# Shaping an antibody against a YdbC family protein

An aspartate in a loop of the YdbC family protein from Ileibacterium valens sits among the light-chain loops of our starting antibody Fv. The heavy chain meets the arginine, asparagine and proline that follow it, along with nearby strands and a helix.

Target: MREFNYKVIKDLGVISESGDCVKKVCLISFNDRNPKIDIRSWKGDQMCKGILLSHEEAAVLRDILQSLEL

Starting Fv: VH: QVQLVQSGAEVKKPGSSVKVSCKASGGTIRKYAVGWVRQAPGQGLEWVGSVLPIFDVVNYARKFQGRVTITADKSSNIAYMELTSLRFEDTAVYYCARRKLKDDDDDDDESSAGDTVWGQGTTVTVSS VL: QSALTQPPSASGSPGQSVTISCTGTYNDKVNFNLLSWYQQHAGKVPKLMIFEVSKRPSGVPDRFSGSKSGNTASLTVSGLQAEDEADYYCSSPYGGPLGQVFGGGTKLTVL

In silico complex, binder last:
Amino acid sequence: MREFNYKVIKDLGVISESGDCVKKVCLISFNDRNPKIDIRSWKGDQMCKGILLSHEEAAVLRDILQSLEL
Amino acid sequence: QVQLVQSGAEVKKPGSSVKVSCKASGGTIRKYAVGWVRQAPGQGLEWVGSVLPIFDVVNYARKFQGRVTITADKSSNIAYMELTSLRFEDTAVYYCARRKLKDDDDDDDESSAGDTVWGQGTTVTVSS
Amino acid sequence: QSALTQPPSASGSPGQSVTISCTGTYNDKVNFNLLSWYQQHAGKVPKLMIFEVSKRPSGVPDRFSGSKSGNTASLTVSGLQAEDEADYYCSSPYGGPLGQVFGGGTKLTVL
């Protein structure tokens, strides 16, 4: 019986790279659950700190970021 | 109530293609997995492939890779399955089914599989 | 060969209980925590009876119950009625959330 796994469904893009650390946006499924938008640092294939967002949360984040003059 | 209505029966020759449609009414397909499942005469259910329209991602059963294309039009609420290079053994009833994928453990509301709806099926007959 | 194995048939008399098994083989791509059971009467579309191992959709009688132990899931039909005569399929996500696998089906006969 599987207790934990994840699967990267789609690599959506790289935010930044520094040395062997990469910040990426991915579509990830944990334990075969509904895929979510994942914003996370990666060191090679190792997951580091990150945050999972539902598609609704990601849409709100998009709107928040678009309101800034970046 | 969500209903899935599929296109009508098709009779095809070997080597040709078929495209089956699956239109949802009373609800959206946008954030649900739409799967295609077939059943040959006297046989069990066999998964063909699925699409998750909100992210435009698909997964196909290994047996069908290279011959199947599954798409969805979120605005018209229609999913499609196209199967090419048809063979006699592709004769089957093809069902679409909309299922909600399980959200994370803090979800709590309508669980994914409890929101599953099947279309009426489309008979595809491959004969010479 | 399916990654989920079911007995080809099962039977019982009205009022009895029947249990149908669904066993995973060697493959950690099957997620038993998300296993479902479908009922299909002859010539009809499949109907969801159980999801997430043991949950019933609205409108499914409580005489249908599901459980699991290890890599075997079970559907139990208690208080068997003639209308329960049908084919029963287990199904689970397979190799990710969009993938799916079905057992070979069990024909339930009410004697």

Binder residues carry H: or L: for the heavy or light chain, and target residues have no prefix. Numbering runs sequentially along each chain. All structures and outcomes here are computed predictions about the interface, not measurements. Each round mutates the template, the best design so far, and is compared with it.

## Around the target loop

Round 1. H:Lys102 lies against the like-charged Arg33 and shares a backbone hydrogen bond with Asn34, while the backbone of L:Gly96 bonds to Asp32. What do H:Lys102Tyr and L:Gly96Ile do?

Prediction: The pair is computed to be strongly unfavorable. No reliable pose emerges. Isoleucine may crowd a turn suited to glycine, but either mutation could be responsible.

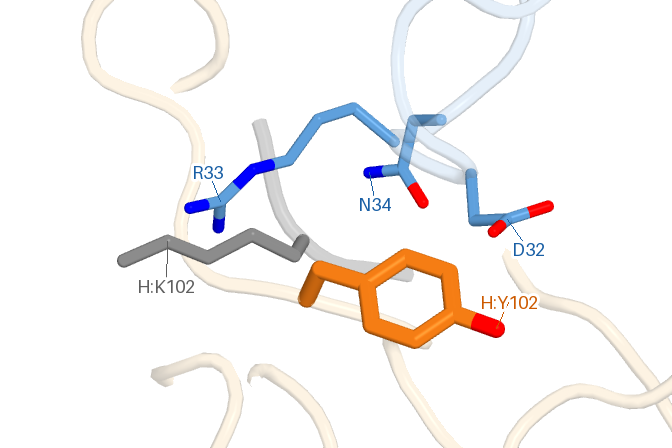
H:Lys102Tyr with Asp32, Arg33 and Asn34, the old side chain in gray, the new one in orange and target residues in blue. Throughout, dashed lines are the polar contacts of just the one model drawn; the text follows the consensus of the predictions, so the two can differ.

Round 2. H:Asp103 hydrogen-bonds to Asn34 and L:Leu34 rests on Asp32, whereas L:Lys29 and L:Val30 have no lasting contact. What follows from H:Asp103Trp, L:Lys29Asp, L:Val30Trp and L:Leu34Lys?

Prediction: The variant is a poorer predicted binder. Its placement is too uncertain for contacts to explain why.

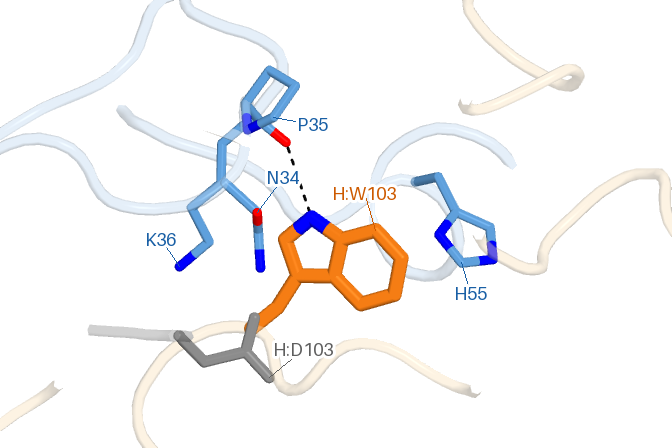
H:Asp103Trp with Asn34, Pro35, Lys36 and His55.

Round 3. Two leucines touch the loop, H:Leu101 at Asn34 and L:Leu34 at Asp32. How do H:Leu101Arg and L:Leu34Met fare?

Prediction: Predicted affinity falls sharply, and the starting design remains the template. There is no dependable pose, although a new positive charge near Arg33 is a plausible liability.

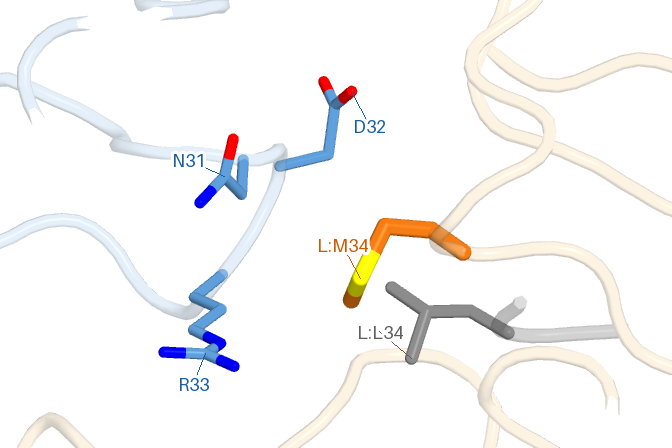
L:Leu34Met with the target's Asn31, Asp32 and Arg33.

## CDR-H2 and the target's lysines

Round 4. H:Leu52 touches Pro35, H:Phe55 sits against Leu27, Ile37 and His55, and the backbone of L:Gly95 bonds to Lys7. What about H:Leu52Tyr, H:Phe55Trp and L:Gly95Asp?

Prediction: Predicted affinity rises, and this becomes the template. The tyrosine keeps Pro35 while adding packing and a hydrogen bond with Asn34. The tryptophan covers the same largely nonpolar patch with a broader ring, and the aspartate forms a salt bridge with Lys7. Each could contribute, but their shares cannot be separated.

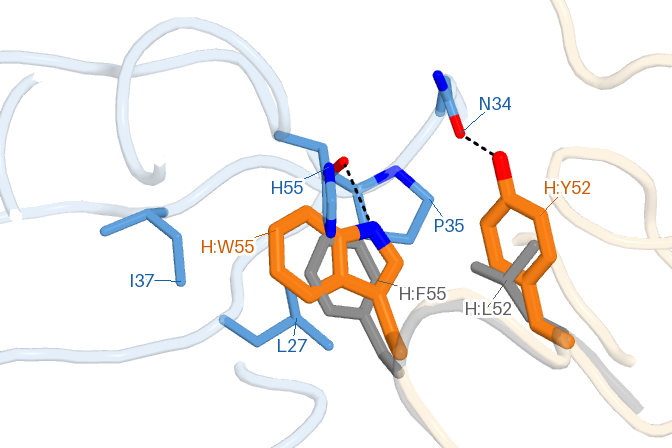
H:Phe55Trp and H:Leu52Tyr with Leu27, Asn34, Pro35, Ile37 and His55.

Round 5. H:Tyr52 now holds Asn34 and Pro35, H:Asp105 pairs with Lys36, and L:Asn31 hydrogen-bonds to Asp32 and the backbone of the target's Asn31. What happens with H:Tyr52Ser, H:Asp105Asn and L:Asn31Asp?

Prediction: These are expected to hurt badly, and the complex cannot be modelled with confidence. Likely costs are the missing ring, the neutralized partner of Lys36, and an acid placed beside Asp32.

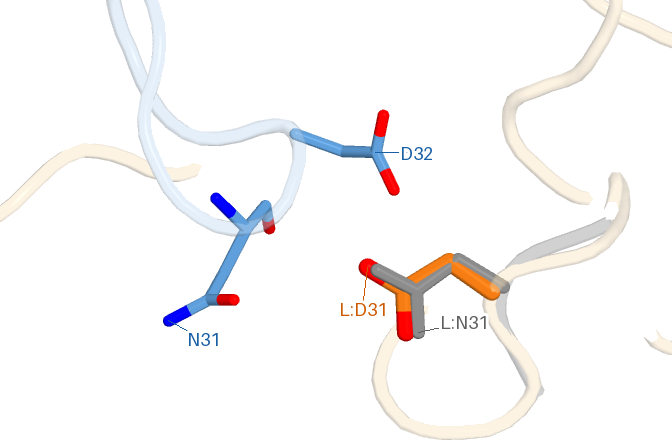
L:Asn31Asp, laid onto the template's pose, with the target's Asn31 and Asp32.

## The acidic stretch of CDR-H3

Round 6. H:Asp104 forms a salt bridge with Lys36, and H:Tyr52 bonds to Asn34. H:Asp56 only grazes Lys10, as H:Asp103 does Arg33, Asn34 and Lys36. Where do H:Tyr52Phe, H:Asp56His, H:Asp103Ser and H:Asp104Phe lead?

Prediction: The set is computed to be unfavorable. H:Phe52 retains the packing without the hydrogen bond, and H:His56 finds no partner. H:Ser103 bonds to Arg33 through its backbone, and H:Phe104 trades the salt bridge for contact with Arg33 and the target's Leu52. Some light-chain packing at Asp32 and Pro35 also disappears, so the losses seem to outweigh the gains.

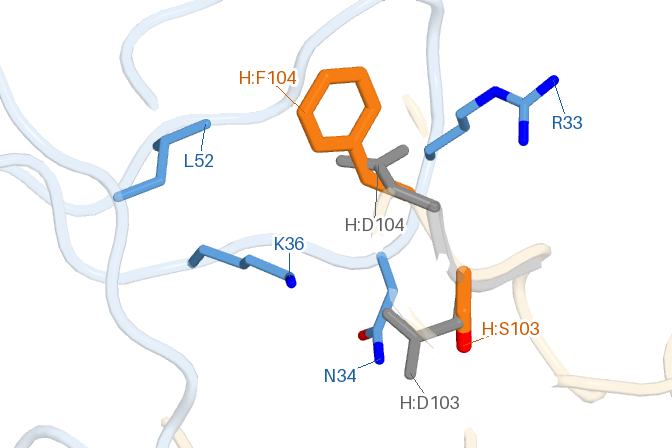
H:Asp104Phe and H:Asp103Ser with the target's Arg33, Asn34, Lys36 and Leu52.

Round 7. H:Asp104 still pairs with Lys36 in the template, and L:Pro93 leans on Asp32. What is the effect of H:Asp104Ser with L:Pro93Asn?

Prediction: This is a better predicted binder, and both mutations are carried forward. The serine merely brushes Arg33, but H:Asp105 gains a salt bridge to that arginine, and L:Asn93 stays against Asp32. L:Asn31 loses its bond to the target backbone, and L:Pro97 leaves Pro35. The Lys36 bridge appears dispensable, perhaps because the Arg33 pairing compensates.

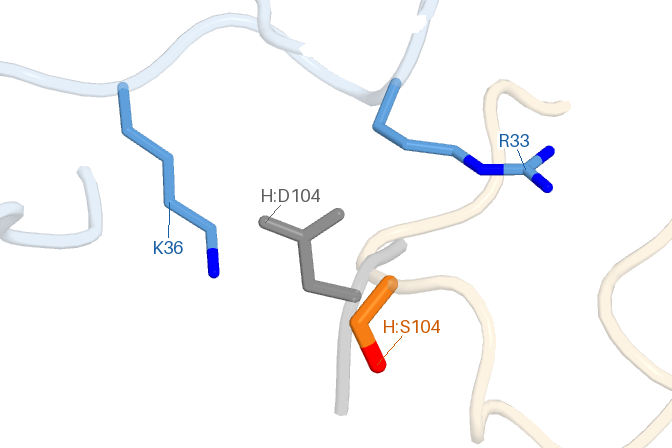
H:Asp104Ser with Arg33 and Lys36.

## CDR-L3 and its neighbors

Round 8. L:Leu34 contacts Asp32, and L:Gly96 now only skims Lys7 and Asp32. How does the site take L:Leu34Tyr and L:Gly96Ala?

Prediction: Predicted affinity falls steeply. Both new residues touch Asp32, and the tyrosine bonds to the backbone of the target's Asn31, but L:Asn93 loses its packing there. The extra bulk may disturb the fit around the aspartate.

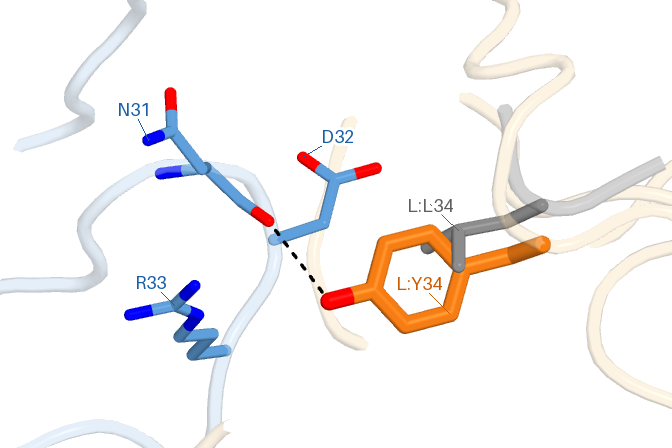
L:Leu34Tyr with the target's Asn31, Asp32 and Arg33.

Round 9. H:Tyr52 and H:Leu101 both meet Asn34, while L:Gly96 makes only glancing contact. What should we expect of H:Tyr52Leu, H:Leu101Glu and L:Gly96Ser?

Prediction: The result is a far poorer predicted binder. H:Leu52 packs against Asn34 and Pro35 without the hydrogen bond, and L:Ser96 hardly reaches Lys7. H:Glu101 bonds to the Asn34 backbone, but H:Lys102 and H:Asp103 lose their bonds to that residue, and H:Asp105 loses its salt bridge. New bonds elsewhere, including L:Glu52 with Arg33, apparently cannot replace this network.

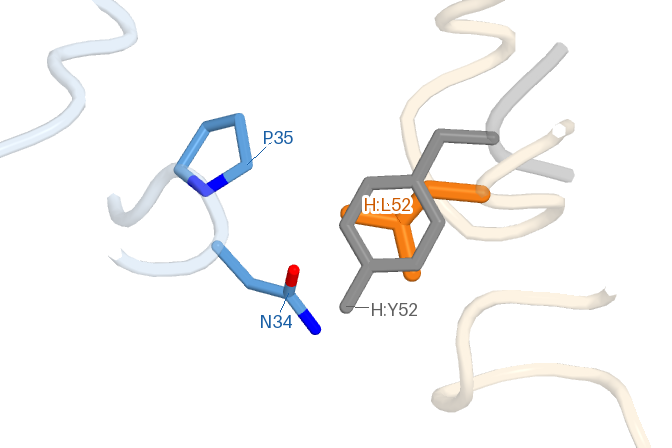
H:Tyr52Leu with Asn34 and Pro35.

Round 10. H:Ser104 brushes Arg33, L:Asp95 pairs with Lys7, and L:Pro97 nestles against Ile9, Ser29 and Asp32. What comes of H:Ser104Asp, L:Asp95Asn and L:Pro97Asn?

Prediction: Together they are computed to be highly unfavorable. The binder shifts, and H:Asp104 touches Lys36. L:Asn95 contacts Lys7 and Asp32 without a salt bridge, L:Asn97 keeps almost none of the proline's packing, and H:Lys102 loses its backbone bond. The charge pair and proline ring probably help position the Fv.

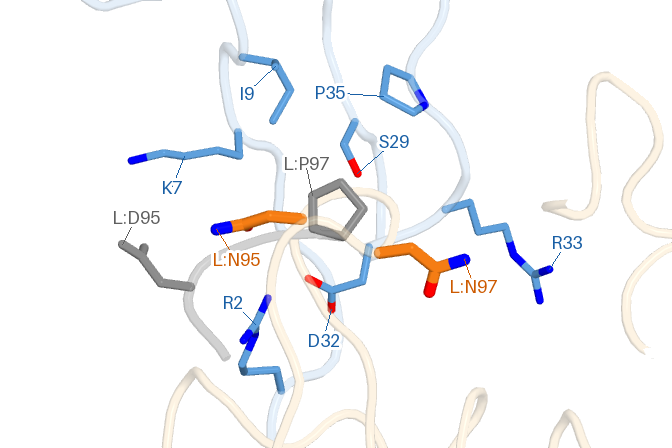
L:Pro97Asn and L:Asp95Asn with Arg2, Lys7, Ile9, Ser29, Asp32, Arg33 and Pro35.

## Facing Arg33

Round 11. H:Lys102 bonds to the Asn34 backbone and lies against Arg33, which H:Ser104 just reaches. How do H:Lys102Thr and H:Ser104Tyr change things?

Prediction: They are expected to hurt. Threonine keeps the backbone bond and removes the like charge. Tyrosine bonds to the Phe30 backbone and spreads over Phe30, Arg33, Lys36 and the target's Leu52. These gains do not explain the outcome, though the loss of the salt bridge between H:Asp105 and Arg33 may.

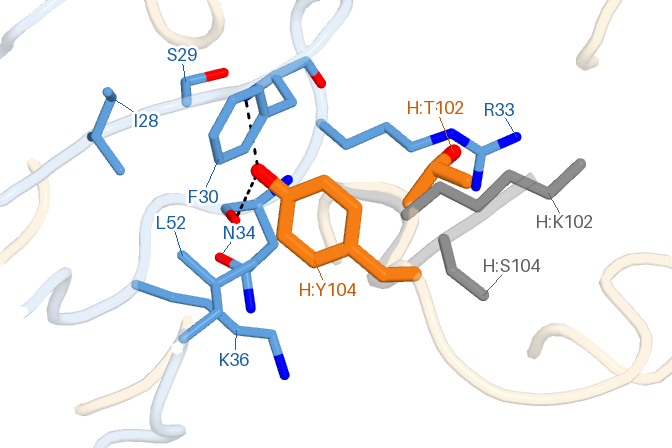
H:Ser104Tyr and H:Lys102Thr with the target's Ile28, Ser29, Phe30, Arg33, Asn34, Lys36 and Leu52.

Round 12. H:Arg30 grazes His55, H:Tyr52 holds Asn34 and Pro35, H:Asp105 pairs with Arg33, and L:Leu34 meets Asp32. What do H:Arg30Lys, H:Tyr52Gly, H:Asp105Tyr and L:Leu34Gln bring?

Prediction: Predicted affinity falls a long way. H:Lys30 and H:Gly52 have no stable contact, and the other two make only faint ones. Contacts with His55 and Glu56 are lost too. Weakening several anchors at once is the likely cause.

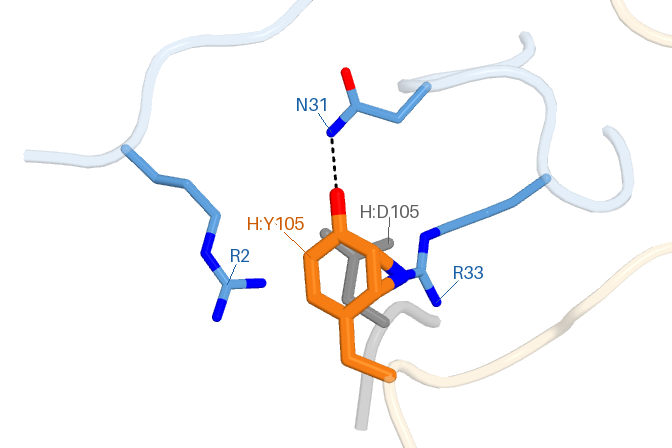
H:Asp105Tyr with the target's Arg2, Asn31 and Arg33.

Round 13. H:Ser104 lightly touches Arg33, while H:Ala33, H:Ser112 and L:Phe32 have no consistent target contact. What about H:Ala33Val, H:Ser104Lys, H:Ser112Ala and L:Phe32Met?

Prediction: The combination is expected to help, and all four enter the template. The lysine still scarcely reaches Arg33, and the others remain without steady contact. The interface offers no explanation, although effects on the binder's own loop shapes are possible.

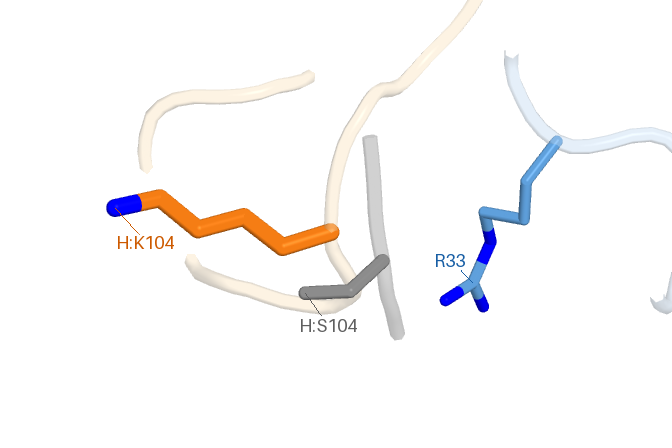
H:Ser104Lys with Arg33.

## Asn34, Pro35 and the adjoining surface

Round 14. H:Tyr52 engages Asn34 and Pro35, H:Ile54 rests on His55, and L:Leu98 skims Ile9. How do H:Tyr52His, H:Ile54Phe and L:Leu98Tyr fare?

Prediction: This is a much poorer predicted binder. The pose moves, with H:Phe54 still on His55 and L:Tyr98 against Ile9 and Pro35. H:His52 disengages, however, and both the H:Asp105 salt bridge and a hydrogen bond from L:Asn93 to Asp32 vanish. The new rings may favor a placement that suits the target loop less well.

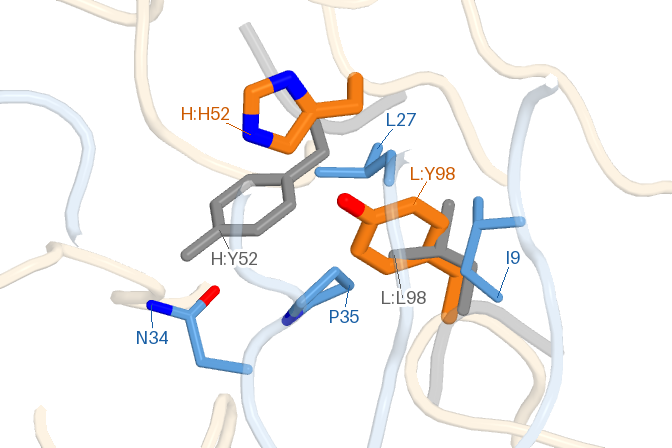
L:Leu98Tyr and H:Tyr52His with Ile9, Leu27, Asn34 and Pro35.

Round 15. H:Tyr52 covers Asn34 and Pro35, H:Asp105 pairs with Arg33, and L:Leu34 touches Asp32. What results from H:Tyr52Asp, H:Asp105Val and L:Leu34Phe?

Prediction: The trio is computed to be very unfavorable. Phenylalanine maintains contact with Asp32, but the aspartate only grazes Pro35 and the valine lets go of Arg33. The lost tyrosine contacts and salt bridge are plausible reasons.

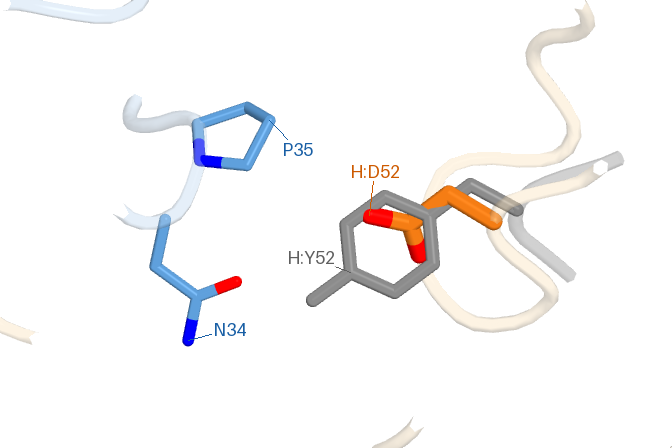
H:Tyr52Asp with Asn34 and Pro35.

Round 16. H:Leu101 lies against Asn34, and L:Leu34 against Asp32. What if both become small and polar, through H:Leu101Ser and L:Leu34Thr?

Prediction: Predicted affinity falls markedly. The serine bonds to the Asp32 backbone and touches Arg33, while the threonine hardly meets Asp32. H:Lys102 loses its backbone bond and H:Asp105 its salt bridge, suggesting that leucine packing helps keep these polar partners aligned.

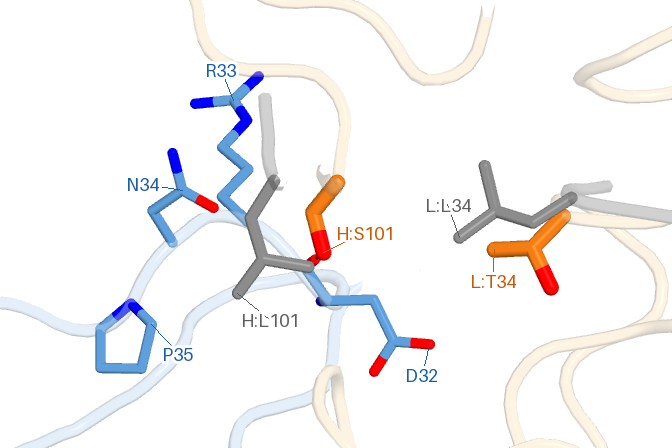
H:Leu101Ser and L:Leu34Thr with Asp32, Arg33, Asn34 and Pro35.

Round 17. H:Trp55 covers Leu27, Ile37 and His55 and bonds to the Pro35 backbone, while L:Asn31 and L:Asn93 both hydrogen-bond to Asp32. What happens with H:Trp55Val, L:Asn31Lys and L:Asn93Arg?

Prediction: They are expected to hurt severely, and no trustworthy pose is found. Valine is probably too small for the patch, and long positive side chains may fit poorly around Asp32 despite their complementary charge.

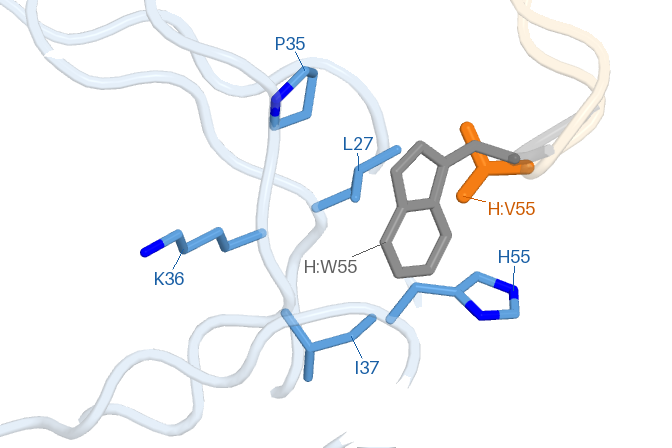
H:Trp55Val, laid onto the template's pose, with Leu27, Pro35, Lys36, Ile37 and His55.

## The whole interface

The best design is the template from round 13, a far better predicted binder than the start. It carries H:Ala33Val, H:Leu52Tyr, H:Phe55Trp, H:Asp104Lys, H:Ser112Ala, L:Phe32Met, L:Pro93Asn and L:Gly95Asp.

Final Fv: VH: QVQLVQSGAEVKKPGSSVKVSCKASGGTIRKYVVGWVRQAPGQGLEWVGSVYPIWDVVNYARKFQGRVTITADKSSNIAYMELTSLRFEDTAVYYCARRKLKDKDDDDDESAAGDTVWGQGTTVTVSS VL: QSALTQPPSASGSPGQSVTISCTGTYNDKVNMNLLSWYQQHAGKVPKLMIFEVSKRPSGVPDRFSGSKSGNTASLTVSGLQAEDEADYYCSSNYDGPLGQVFGGGTKLTVL

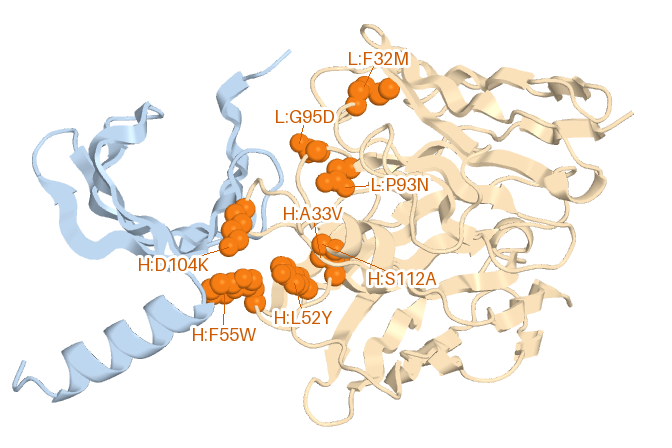
The final complex, with the target pale blue, the binder pale orange and side chains that differ from the start as orange spheres.

What does this target want from a binder? Mutations always came in groups, so preferences at single positions are inferences. The predictions favor a close fit along the loop from Asp32 to Pro35. Neutral amides at L:31 and L:93 hydrogen-bond to Asp32, with leucine at L:34 alongside. An acid at H:105 pairs with Arg33. Tyrosine at H:52 supplies both a ring and a hydroxyl for Asn34, which is also held by H:Leu101, H:Asp103 and the H:Lys102 backbone.

Beside the loop, they favor tryptophan at H:55 over Leu27, Ile37 and His55, nonpolar support from H:Ile54, H:Val57 and L:Pro97, and an acid at L:95 for Lys7. They argue against replacing H:Tyr52, H:Leu101, L:Leu34 or L:Gly96, against aromatic rings at H:104, and against adding contacts at the expense of the Arg33 salt bridge or the hydrogen bonds to Asn34.